The target is a HIT domain-containing protein from Streptomycetaceae.

Target sequence: MARTWADSWEAEWAGEGCAKCAQGRPDEDEWGVRWYADSFADAYLLKRPASPGYSVVVFRGRHVPDPALFTDAEFTGYWSAVRTVGAAIHRVYAPAQINYQCMNNSVAHVHTHVLPRYLDDSGPRTMLPDQAFAGAHSLAPAELLAQLARLKAALR

Starting binder sequence: DLSPWQRELLEKMSPEDRARFEEIRAEQQRHEREALEAVDAGDEDRAEEAADAMLYGLTDEQIAFLRKQYSHFSDGGLSPIGMAVLL

Folding the sequences together gives this model.
């Protein structure tokens, strides 16, 4: 069933029922495994990635629904974490480009999709199409651990 | 060659606790290397065995130690895969 903006958006934007706040700072959730953490952010490698290396960086510290509302320290800290994550992904996966998508529509809490793009992917020179997300498969445990190990090494 | 959060975590430990952490990490890194080699070789049985060692090879005492050290980072606990990443 399609959600509308009128469905609870104002409350969610204010932080009511925010799933990102409610989860705390887990090392793993339903969607991903954390491989980077600092004072401002956690980054998760997705278990069912639409493209190799697809990660999500989540702002931590308080509920902030829009990066325009960050303090100077939060702004610098958050985007420095995003940069660190992107650099590690470049080292491990050597993508043709990375798309950084900070939308906050499904959950009104600042997070950034770090979406690697490849020369042979299904959306050349445009957005990765919905079919790539819908068709994504779970990584086998050994493959997931191998990718996490490579990402962890790329931070060092 | 420590990650940023491993460094922060170690800075809060006593020398004895750091040595214990490093001992656990050394064994974990051996399993990690085995997993990487097996995945690269396409050897599914070796890859599964190495992954199991990484996820489930720690003793209850080692798990309790790691969770105690980690408690200042996360209020959600530390899962087997989270321990593999931490180490």
């Amino acid at each position: 069933m399609a959600r509308t903006w009128a469905d609870s958006w104002e409350a969610e934007w204010a932080g009511e029922g925010c799933a990102k706040c409610a989860q705390g700072r887990p090392d793993e959730d339903e969607w991903g495994v954390r491989w980077y953490a600092d004072s401002f952010a956690d980054a998760y490698l997705l278990k069912r990635p639409a493209s190799p290396g697809y990660s999500v960086v989540v702002f931590r510290g308080r509920h902030v629904p829009d990066p325009a509302l960050f303090t100077d320290a939060e702004f610098t800290g958050y985007w420095s974490a995003v940069r660190t994550v992107g650099a590690a992904i470049h080292r491990v996966y050597a993508p043709a480009q990375i798309n950084y998508q900070c939308m906050n529509n499904s959950v009104a809490h600042v997070h950034t999709h770090v979406l690697p793009r490849y020369l042979d992917d299904s959306g050349p020179r445009t957005m990765l199409p919905d079919q790539a997300f819908a068709g994504a498969h779970s990584l086998a445990p050994a493959e997931l651990l191998a990718q996490l190990a490579r990402l962890k090494a790329a931070l060092r | 060659d420590l990650s940023p959060w491993q460094r922060e975590l170690l800075e809060k430990m006593s020398p004895e606790d750091r040595a214990r952490f490093e001992e656990i990490r050394a064994e974990q890194q051996r399993h990690e290397r085995e997993a990487l080699e097996a995945v690269d070789a396409g050897d599914e049985d070796r890859a599964e065995e190495a992954a199991d060692a990484m996820l489930y090879g720690l003793t209850d005492e080692q798990i309790a130690f790691l969770r105690k050290q980690y408690s200042h980072f996360s209020d959600g606990g530390l899962s087997p895969i989270g321990m593999a990443v931490l180490l």

All structures and changes in binding described here are computational predictions, not laboratory measurements.

The first step mutates the binder's aspartate 75 to serine and valine 85 to glutamine. Asp75, in a loop, grazes the target's Gly24 and Arg25, while Val85, in helix 5, rests against target Leu148 and hydrogen-bonds through the backbone to Lys152. Predicted binding is far weaker than for the starting design, and the variant cannot be placed reliably. A polar amide may suit Leu148 poorly, although either mutation could be responsible.

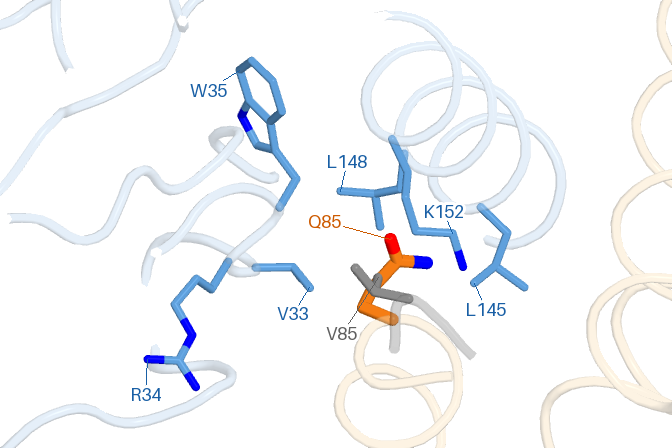
Valine 85 to glutamine near target Leu148 and Lys152, with the old side chain in gray, the new one in orange and target residues in blue. These views use one predicted model apiece and draw its polar contacts as dashes; only those that persist from model to model count as bonds in the text.

The second step changes only the binder's valine 85 to threonine, at that same contact with target Leu148 and Lys152. By the model, this variant is much less likely to bind. Thr85 merely brushes those residues, and the binder loses the contacts of Trp5 with target Trp35 and Tyr36 and of Tyr70 with target Arg34. Threonine has valine's shape with a hydroxyl in place of a methyl, so the site probably needs a nonpolar group.

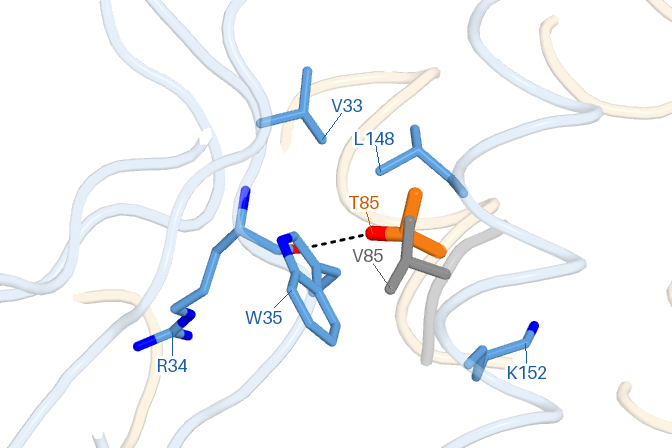
Valine 85 to threonine beside target Val33, Leu148 and Lys152.

In helix 1 of the binder, the next step takes glutamine 6 to glutamate and glutamate 8 to arginine. Gln6 hydrogen-bonds to target Arg156, and Glu8 has no lasting contact. The pair greatly weakens predicted binding, leaving no dependable model of the complex. Glutamate might be expected to suit an arginine partner, and the contacts do not explain the loss.

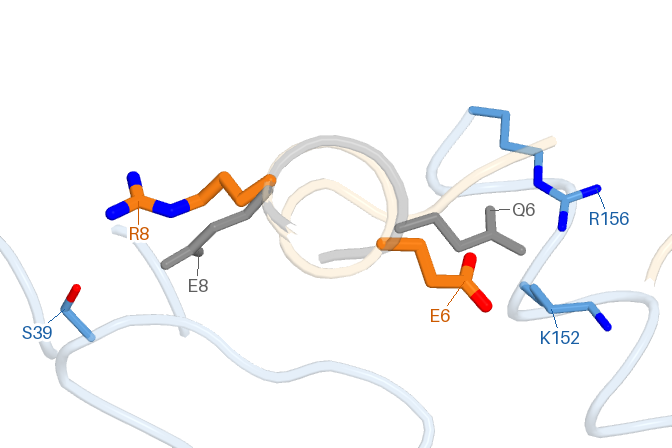
Glutamine 6 to glutamate and glutamate 8 to arginine, superimposed on the earlier pose, with target Ser39, Lys152 and Arg156.

The fourth step mutates the binder's tryptophan 5 to methionine and isoleucine 81 to methionine. Trp5 lies against target Trp35, Tyr36 and Ala37; Ile81, in helix 5, meets target Glu28, Val33, Leu144, Leu145 and Leu148. Predicted binding is stronger, and this design becomes the running best. Met5 keeps Tyr36 and Ala37, Met81 keeps the hydrophobic partners but leaves Glu28, and binder Pro4 gains target Leu155. Flexible nonpolar side chains may settle more easily here, though neither mutation can be credited alone.

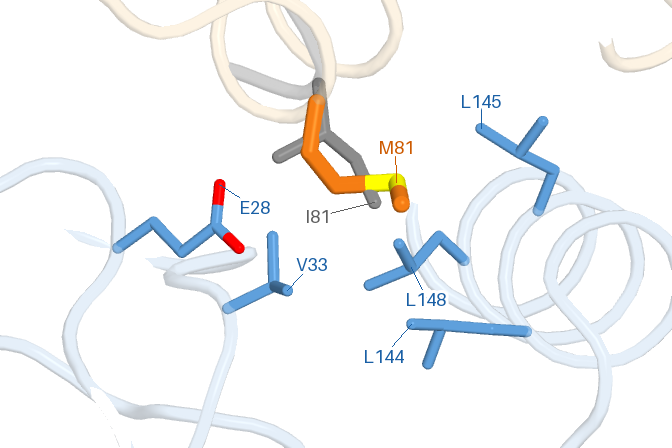
Isoleucine 81 to methionine among target Glu28, Val33, Leu144, Leu145 and Leu148.

With both methionines in place, the binder's valine 85 to threonine is tried again, the valine still contacting target Leu148 and Lys152. The variant falls far below the running best in predicted binding. Thr85 holds those contacts and adds target Trp35, but hydrogen bonds from binder Ser79 to target Asp27 and from binder Ala84 to target Lys152 disappear. A hydroxyl in hydrophobic surroundings again seems to unsettle the neighbouring contacts.

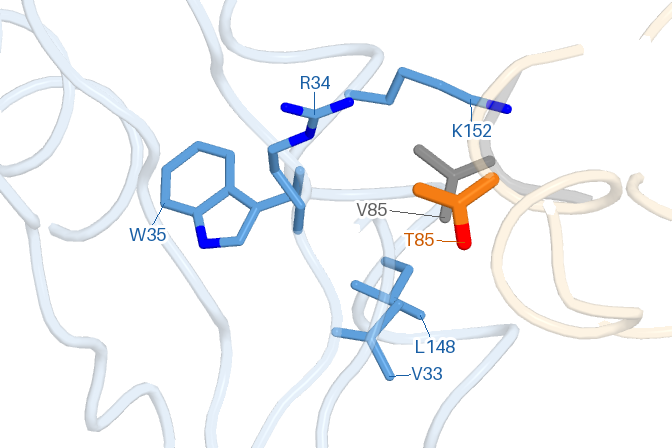
Valine 85 to threonine with target Trp35, Leu148 and Lys152.

The sixth step combines glutamate 32 to phenylalanine, aspartate 40 to phenylalanine and alanine 51 to valine in the binder. From helix 2, Glu32 touches target Ala149 and forms a salt bridge with Lys152, while Asp40 forms one with target Arg150. Ala51, in helix 3, sits against target Ala142. The model finds binding much less likely and settles on no clear arrangement. Phenylalanine cannot sustain either salt bridge, and valine may crowd Ala142.

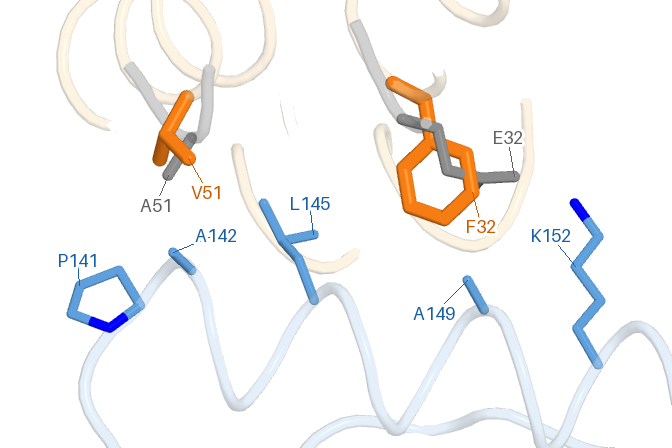
Glutamate 32 to phenylalanine and alanine 51 to valine near target Ala142, Ala149 and Lys152.

Next come the binder's glutamate 32 to aspartate and alanine 51 to glutamine, altering the partners of target Lys152 and Ala142 respectively. Predicted binding drops sharply, with no trustworthy placement of the binder. Aspartate keeps the charge but may be too short to reach Lys152, or glutamine may be too large for the space by Ala142.

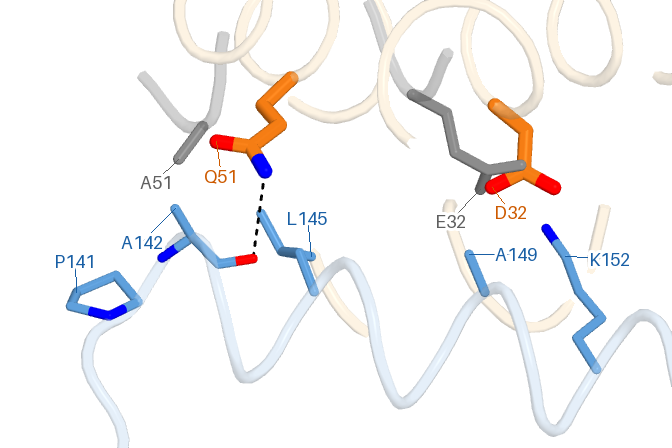
Alanine 51 to glutamine and glutamate 32 to aspartate with target Ala142, Leu145 and Lys152.

The eighth step pairs the binder's glutamate 32 to lysine with leucine 55 to phenylalanine. Glu32 bridges to target Lys152, and Leu55, in helix 3, leans on target Leu145. This design is far less likely to bind, by the model, and its position on the target is uncertain. Lysine would turn attraction into repulsion, while the aromatic ring may fit poorly against Leu145.

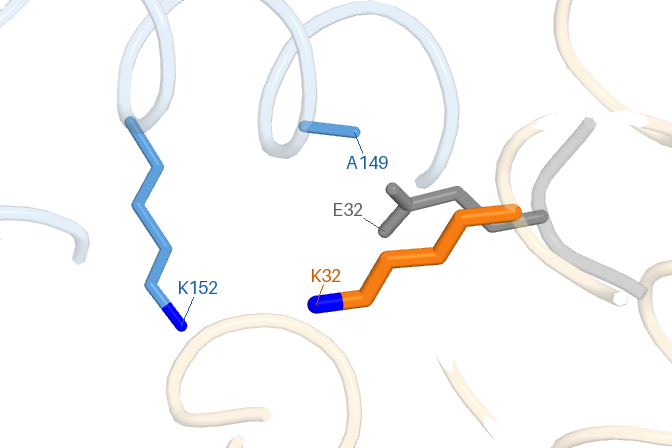
Glutamate 32 to lysine near target Ala149 and Lys152.

The following step mutates the binder's alanine 47 to aspartate, phenylalanine 73 to asparagine and valine 85 to glutamate. Ala47 and Phe73 only skim target Ala142 and Arg34, respectively, whereas Val85 contacts Leu148 and Lys152. Much weaker binding is predicted, without a reliable complex. A charge beside Leu148 is a plausible cause, given the threonine results, but the other mutations may contribute.

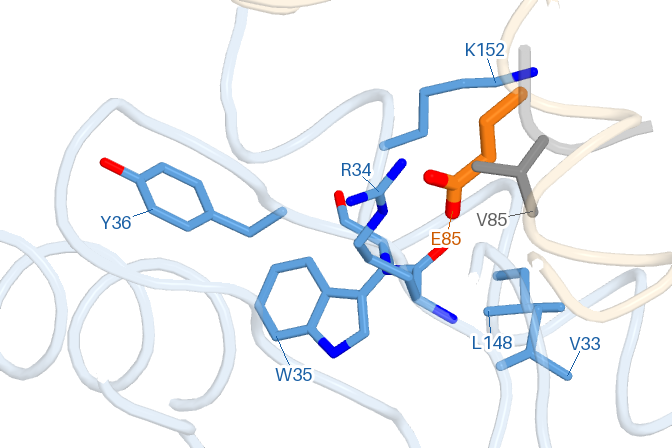
Valine 85 to glutamate, superimposed on the earlier pose, near target Trp35, Leu148 and Lys152.

In the tenth step, the binder's glutamine 6 to threonine accompanies glutamine 28 to asparagine and alanine 35 to leucine. Gln6 now only grazes target Lys152 and Arg156, and the other two, in helix 2, make no persistent contact. The model rates this design more likely to bind, and it becomes the running best. Thr6 and Asn28 have no regular partners, but Leu35 reaches target Ala142, Leu145 and Ala146. Binder Val39 loses those alanines, and binder Pro4 loses target Leu155. Leucine's coverage of the hydrophobic helix face may explain the gain, although it is not tested alone.

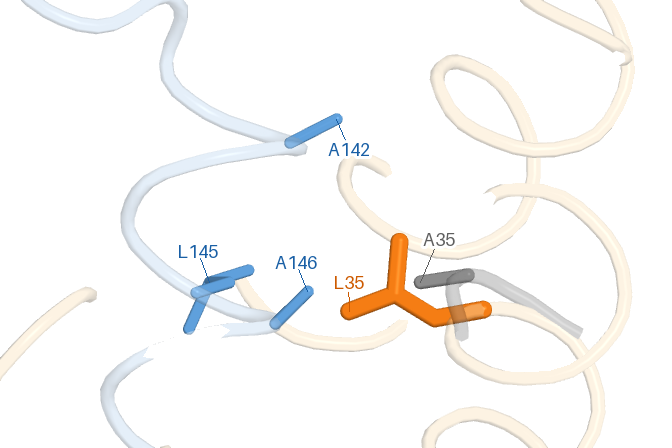
Alanine 35 to leucine against target Ala142, Leu145 and Ala146.

The eleventh step changes the binder's leucine 35 to threonine and glycine 77 to arginine. Leu35 covers target Ala142, Leu145 and Ala146, and Gly77, in a loop, lies at the edge of target Asp27. Predicted binding is essentially unchanged, so the running best stands. Thr35 retains only Ala142, Arg77 stays marginal to Asp27, and binder Val39 moves onto target Ala142, Glu143 and Ala146. Val39 may compensate for the smaller residue, which suggests that leucine itself is not essential.

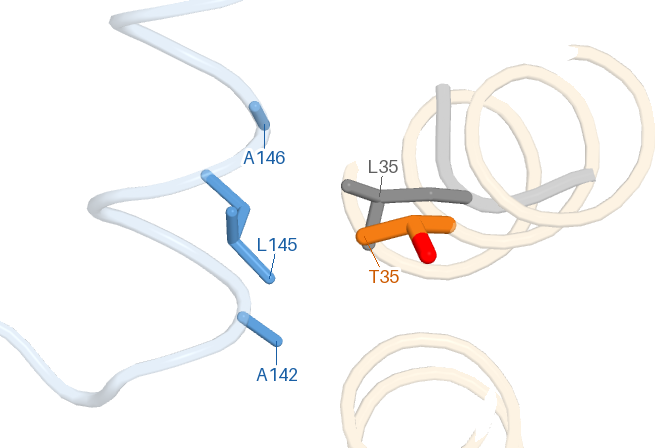
Leucine 35 to threonine with target Ala142, Leu145 and Ala146.

A single mutation follows, the binder's leucine 78 to lysine, at a loop residue that rests on target Asp27. Binding becomes far less likely in the model, which cannot place the variant with confidence. Although lysine could pair with aspartate, the loop may depend on leucine's nonpolar bulk, or nearby target Arg25 and Arg34 may repel the charge.

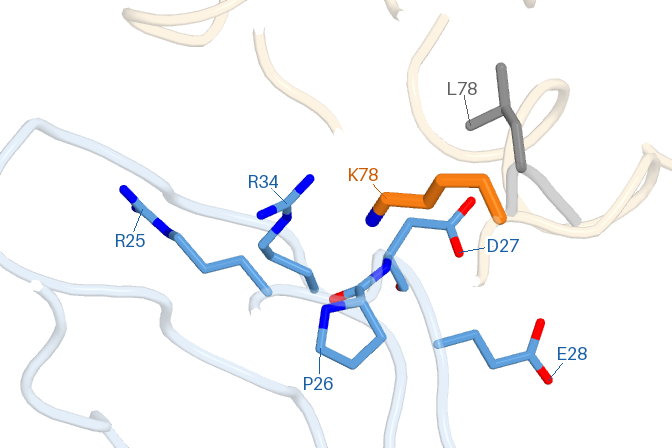
Leucine 78 to lysine, superimposed on the earlier pose, near target Arg25, Asp27 and Arg34.

At the binder's N-terminus, the next step mutates aspartate 1 to tryptophan, replacing a residue that touches target Arg156. The variant is about as likely to bind as the running best, by the model, and is not kept. Trp1 spreads over target Lys152, Ala153, Leu155 and Arg156, but contacts between chain ends may be too mobile to add much.

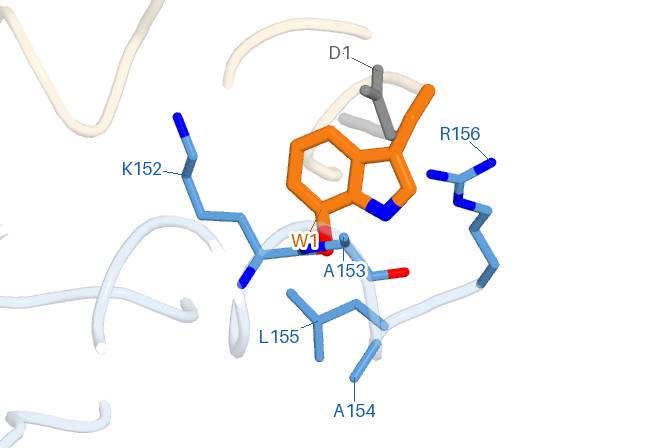
Aspartate 1 to tryptophan beside target Lys152, Ala153, Leu155 and Arg156.

The fourteenth step takes the binder's leucine 55 to isoleucine, opposite target Leu145. Predicted binding weakens. Ile55 still meets Leu145, but binder Met81 trades target Leu144 for Pro141, and binder Gly77 gains a backbone hydrogen bond with target Asp27. Branching closer to the backbone may disturb the fit of this hydrophobic cluster.

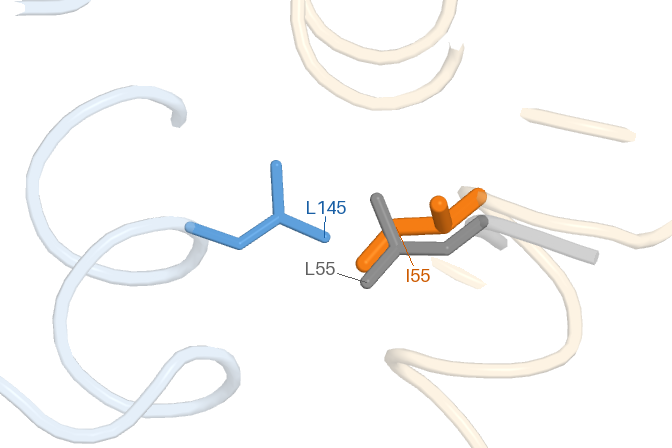
Leucine 55 to isoleucine against target Leu145.

The next step joins the binder's aspartate 1 to asparagine, phenylalanine 73 to methionine and valine 85 to leucine. Asp1 touches target Arg156, Phe73 skims Arg34, and Val85 contacts Leu148 and Lys152. The result is a large loss in predicted binding. Asn1 leaves the target, Met73 remains peripheral, and Leu85 keeps its partners but not the backbone hydrogen bond. The binder shifts, with its Leu35 losing target Ala142 and Leu145. Leucine may be too large at position 85, though its effect is not isolated.

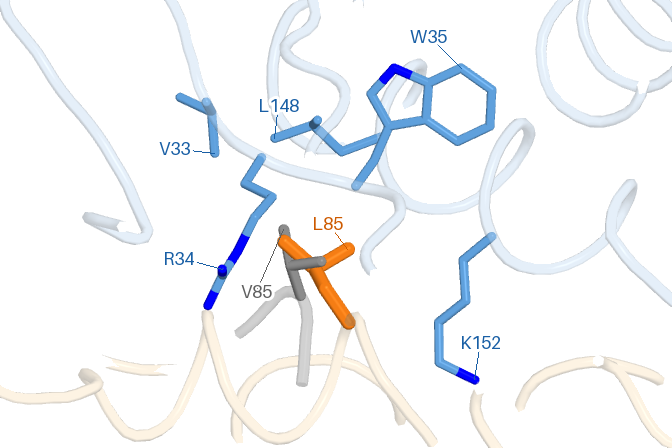
Valine 85 to leucine near target Val33, Leu148 and Lys152.

In helix 4, the sixteenth step mutates the binder's glutamine 62 to glutamate, at a position with no consistent target contact. Stronger binding is predicted, making this the running best. Glu62 also stays clear of the target, while binder Pro4 regains target Leu155. The effect is presumably indirect, and the contacts offer no clear cause.

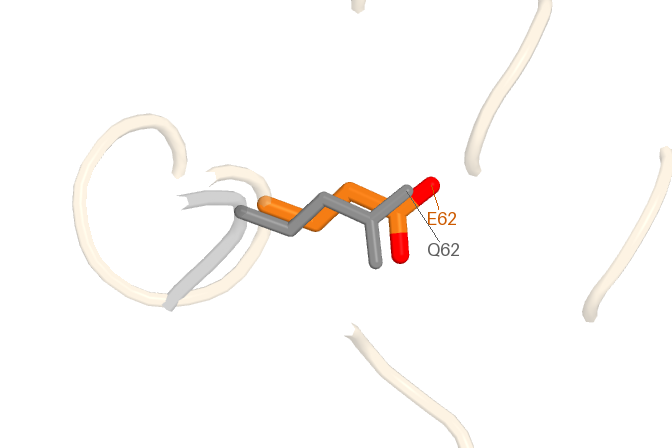
Glutamine 62 to glutamate, with no target residue close enough to be drawn.

The seventeenth step changes the binder's leucine 36 to phenylalanine and leucine 78 to methionine. Leu36, in helix 2, lies across target Ala146, Ala149 and Arg150, and Leu78 rests on target Asp27. By the model, the variant is much less likely to bind. Phe36 keeps the same partners, but Met78 hardly reaches Asp27. Despite new contacts elsewhere, binder Ser79 loses a hydrogen bond to target Asp27, as does binder Ala84 to target Lys152. The loop may need leucine's shape, or the larger ring may displace the binder.

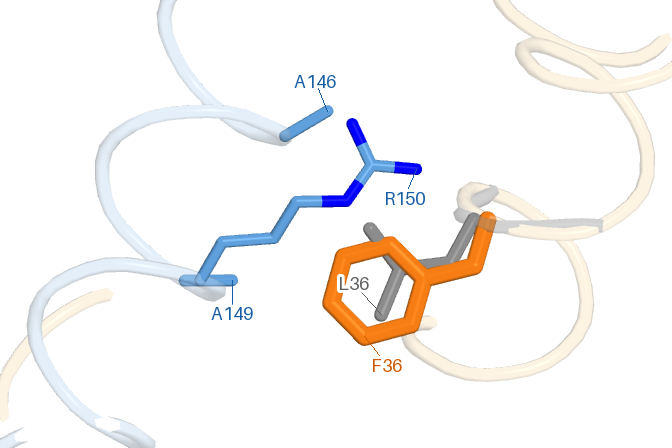
Leucine 36 to phenylalanine over target Ala146, Ala149 and Arg150.

Another step mutates the binder's methionine 5 to tyrosine and glutamate 32 to glutamine. Met5 now runs along the target strand from Arg34 to Ala37, and Glu32 contacts target Ala149 and Lys152. Predicted binding is weaker. Tyr5 has no stable hold on the strand, and Gln32 keeps Ala149 but cannot form the salt bridge. Either loss could account for the decline, which new contacts around binder residues 73 to 75 apparently do not offset.

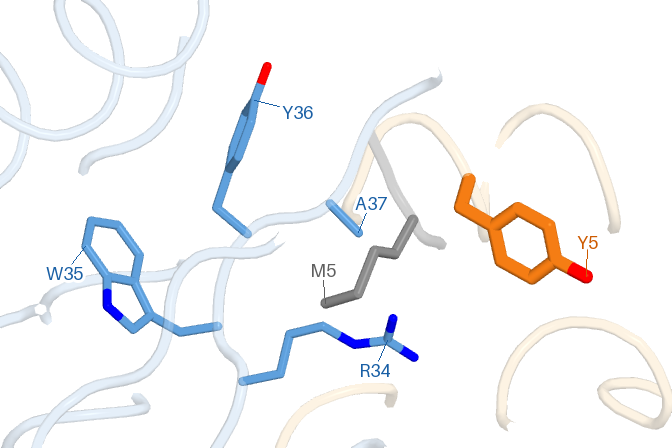
Methionine 5 to tyrosine beside target Arg34, Trp35, Tyr36 and Ala37.

The best design overall is that of the sixteenth step, which carries Met5, Thr6, Asn28, Leu35, Glu62 and Met81. Its predicted binding is far stronger than that of the starting design, and its interface is modelled with confidence.

Final binder sequence: DLSPMTRELLEKMSPEDRARFEEIRAENQRHERELLEAVDAGDEDRAEEAADAMLYGLTDEEIAFLRKQYSHFSDGGLSPMGMAVLL

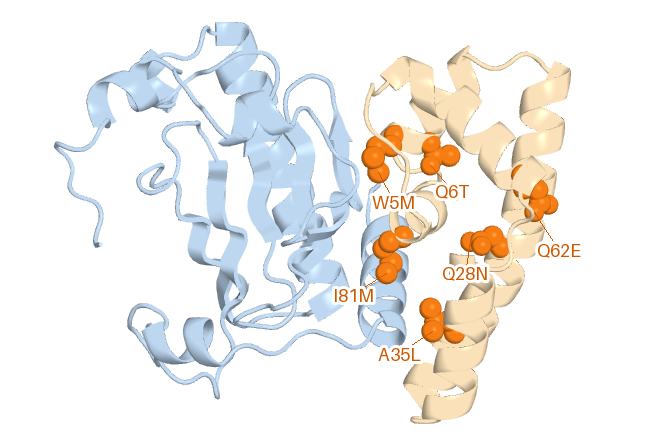
The whole final complex, with the target in pale blue, the binder in pale orange and side chains that differ from the start as orange spheres.

The predictions favor closely fitted nonpolar side chains along the target helix from Ala142 to Ala149, supplied by binder Leu35, Leu36, Ala51, Met54, Leu55, Met81 and Val85. The clearest preferences are for valine over threonine at position 85 and leucine over isoleucine at 55, while position 35 appears more tolerant. Binder Met5 suits the target strand from Arg34 to Ala37, where binder Tyr70 adds a hydrogen bond.

Around this core, the predictions favor keeping binder Glu32 and Asp40 opposite target Lys152 and Arg150, although neither is mutated alone. They also favor binder Leu78 against target Asp27, with the hydrogen bonds from binder Ser79 to target Asp27 and Glu28 and from the backbone at binder Ala84 and Val85 to target Lys152 intact. Polar groups at binder position 85 and lysine at 78 are best avoided, as, less certainly, is extra bulk at 36, 51, 55 or 85. Wider contact at the binder's N-terminus brings no predicted gain, whereas glutamate at 62, away from the interface, does.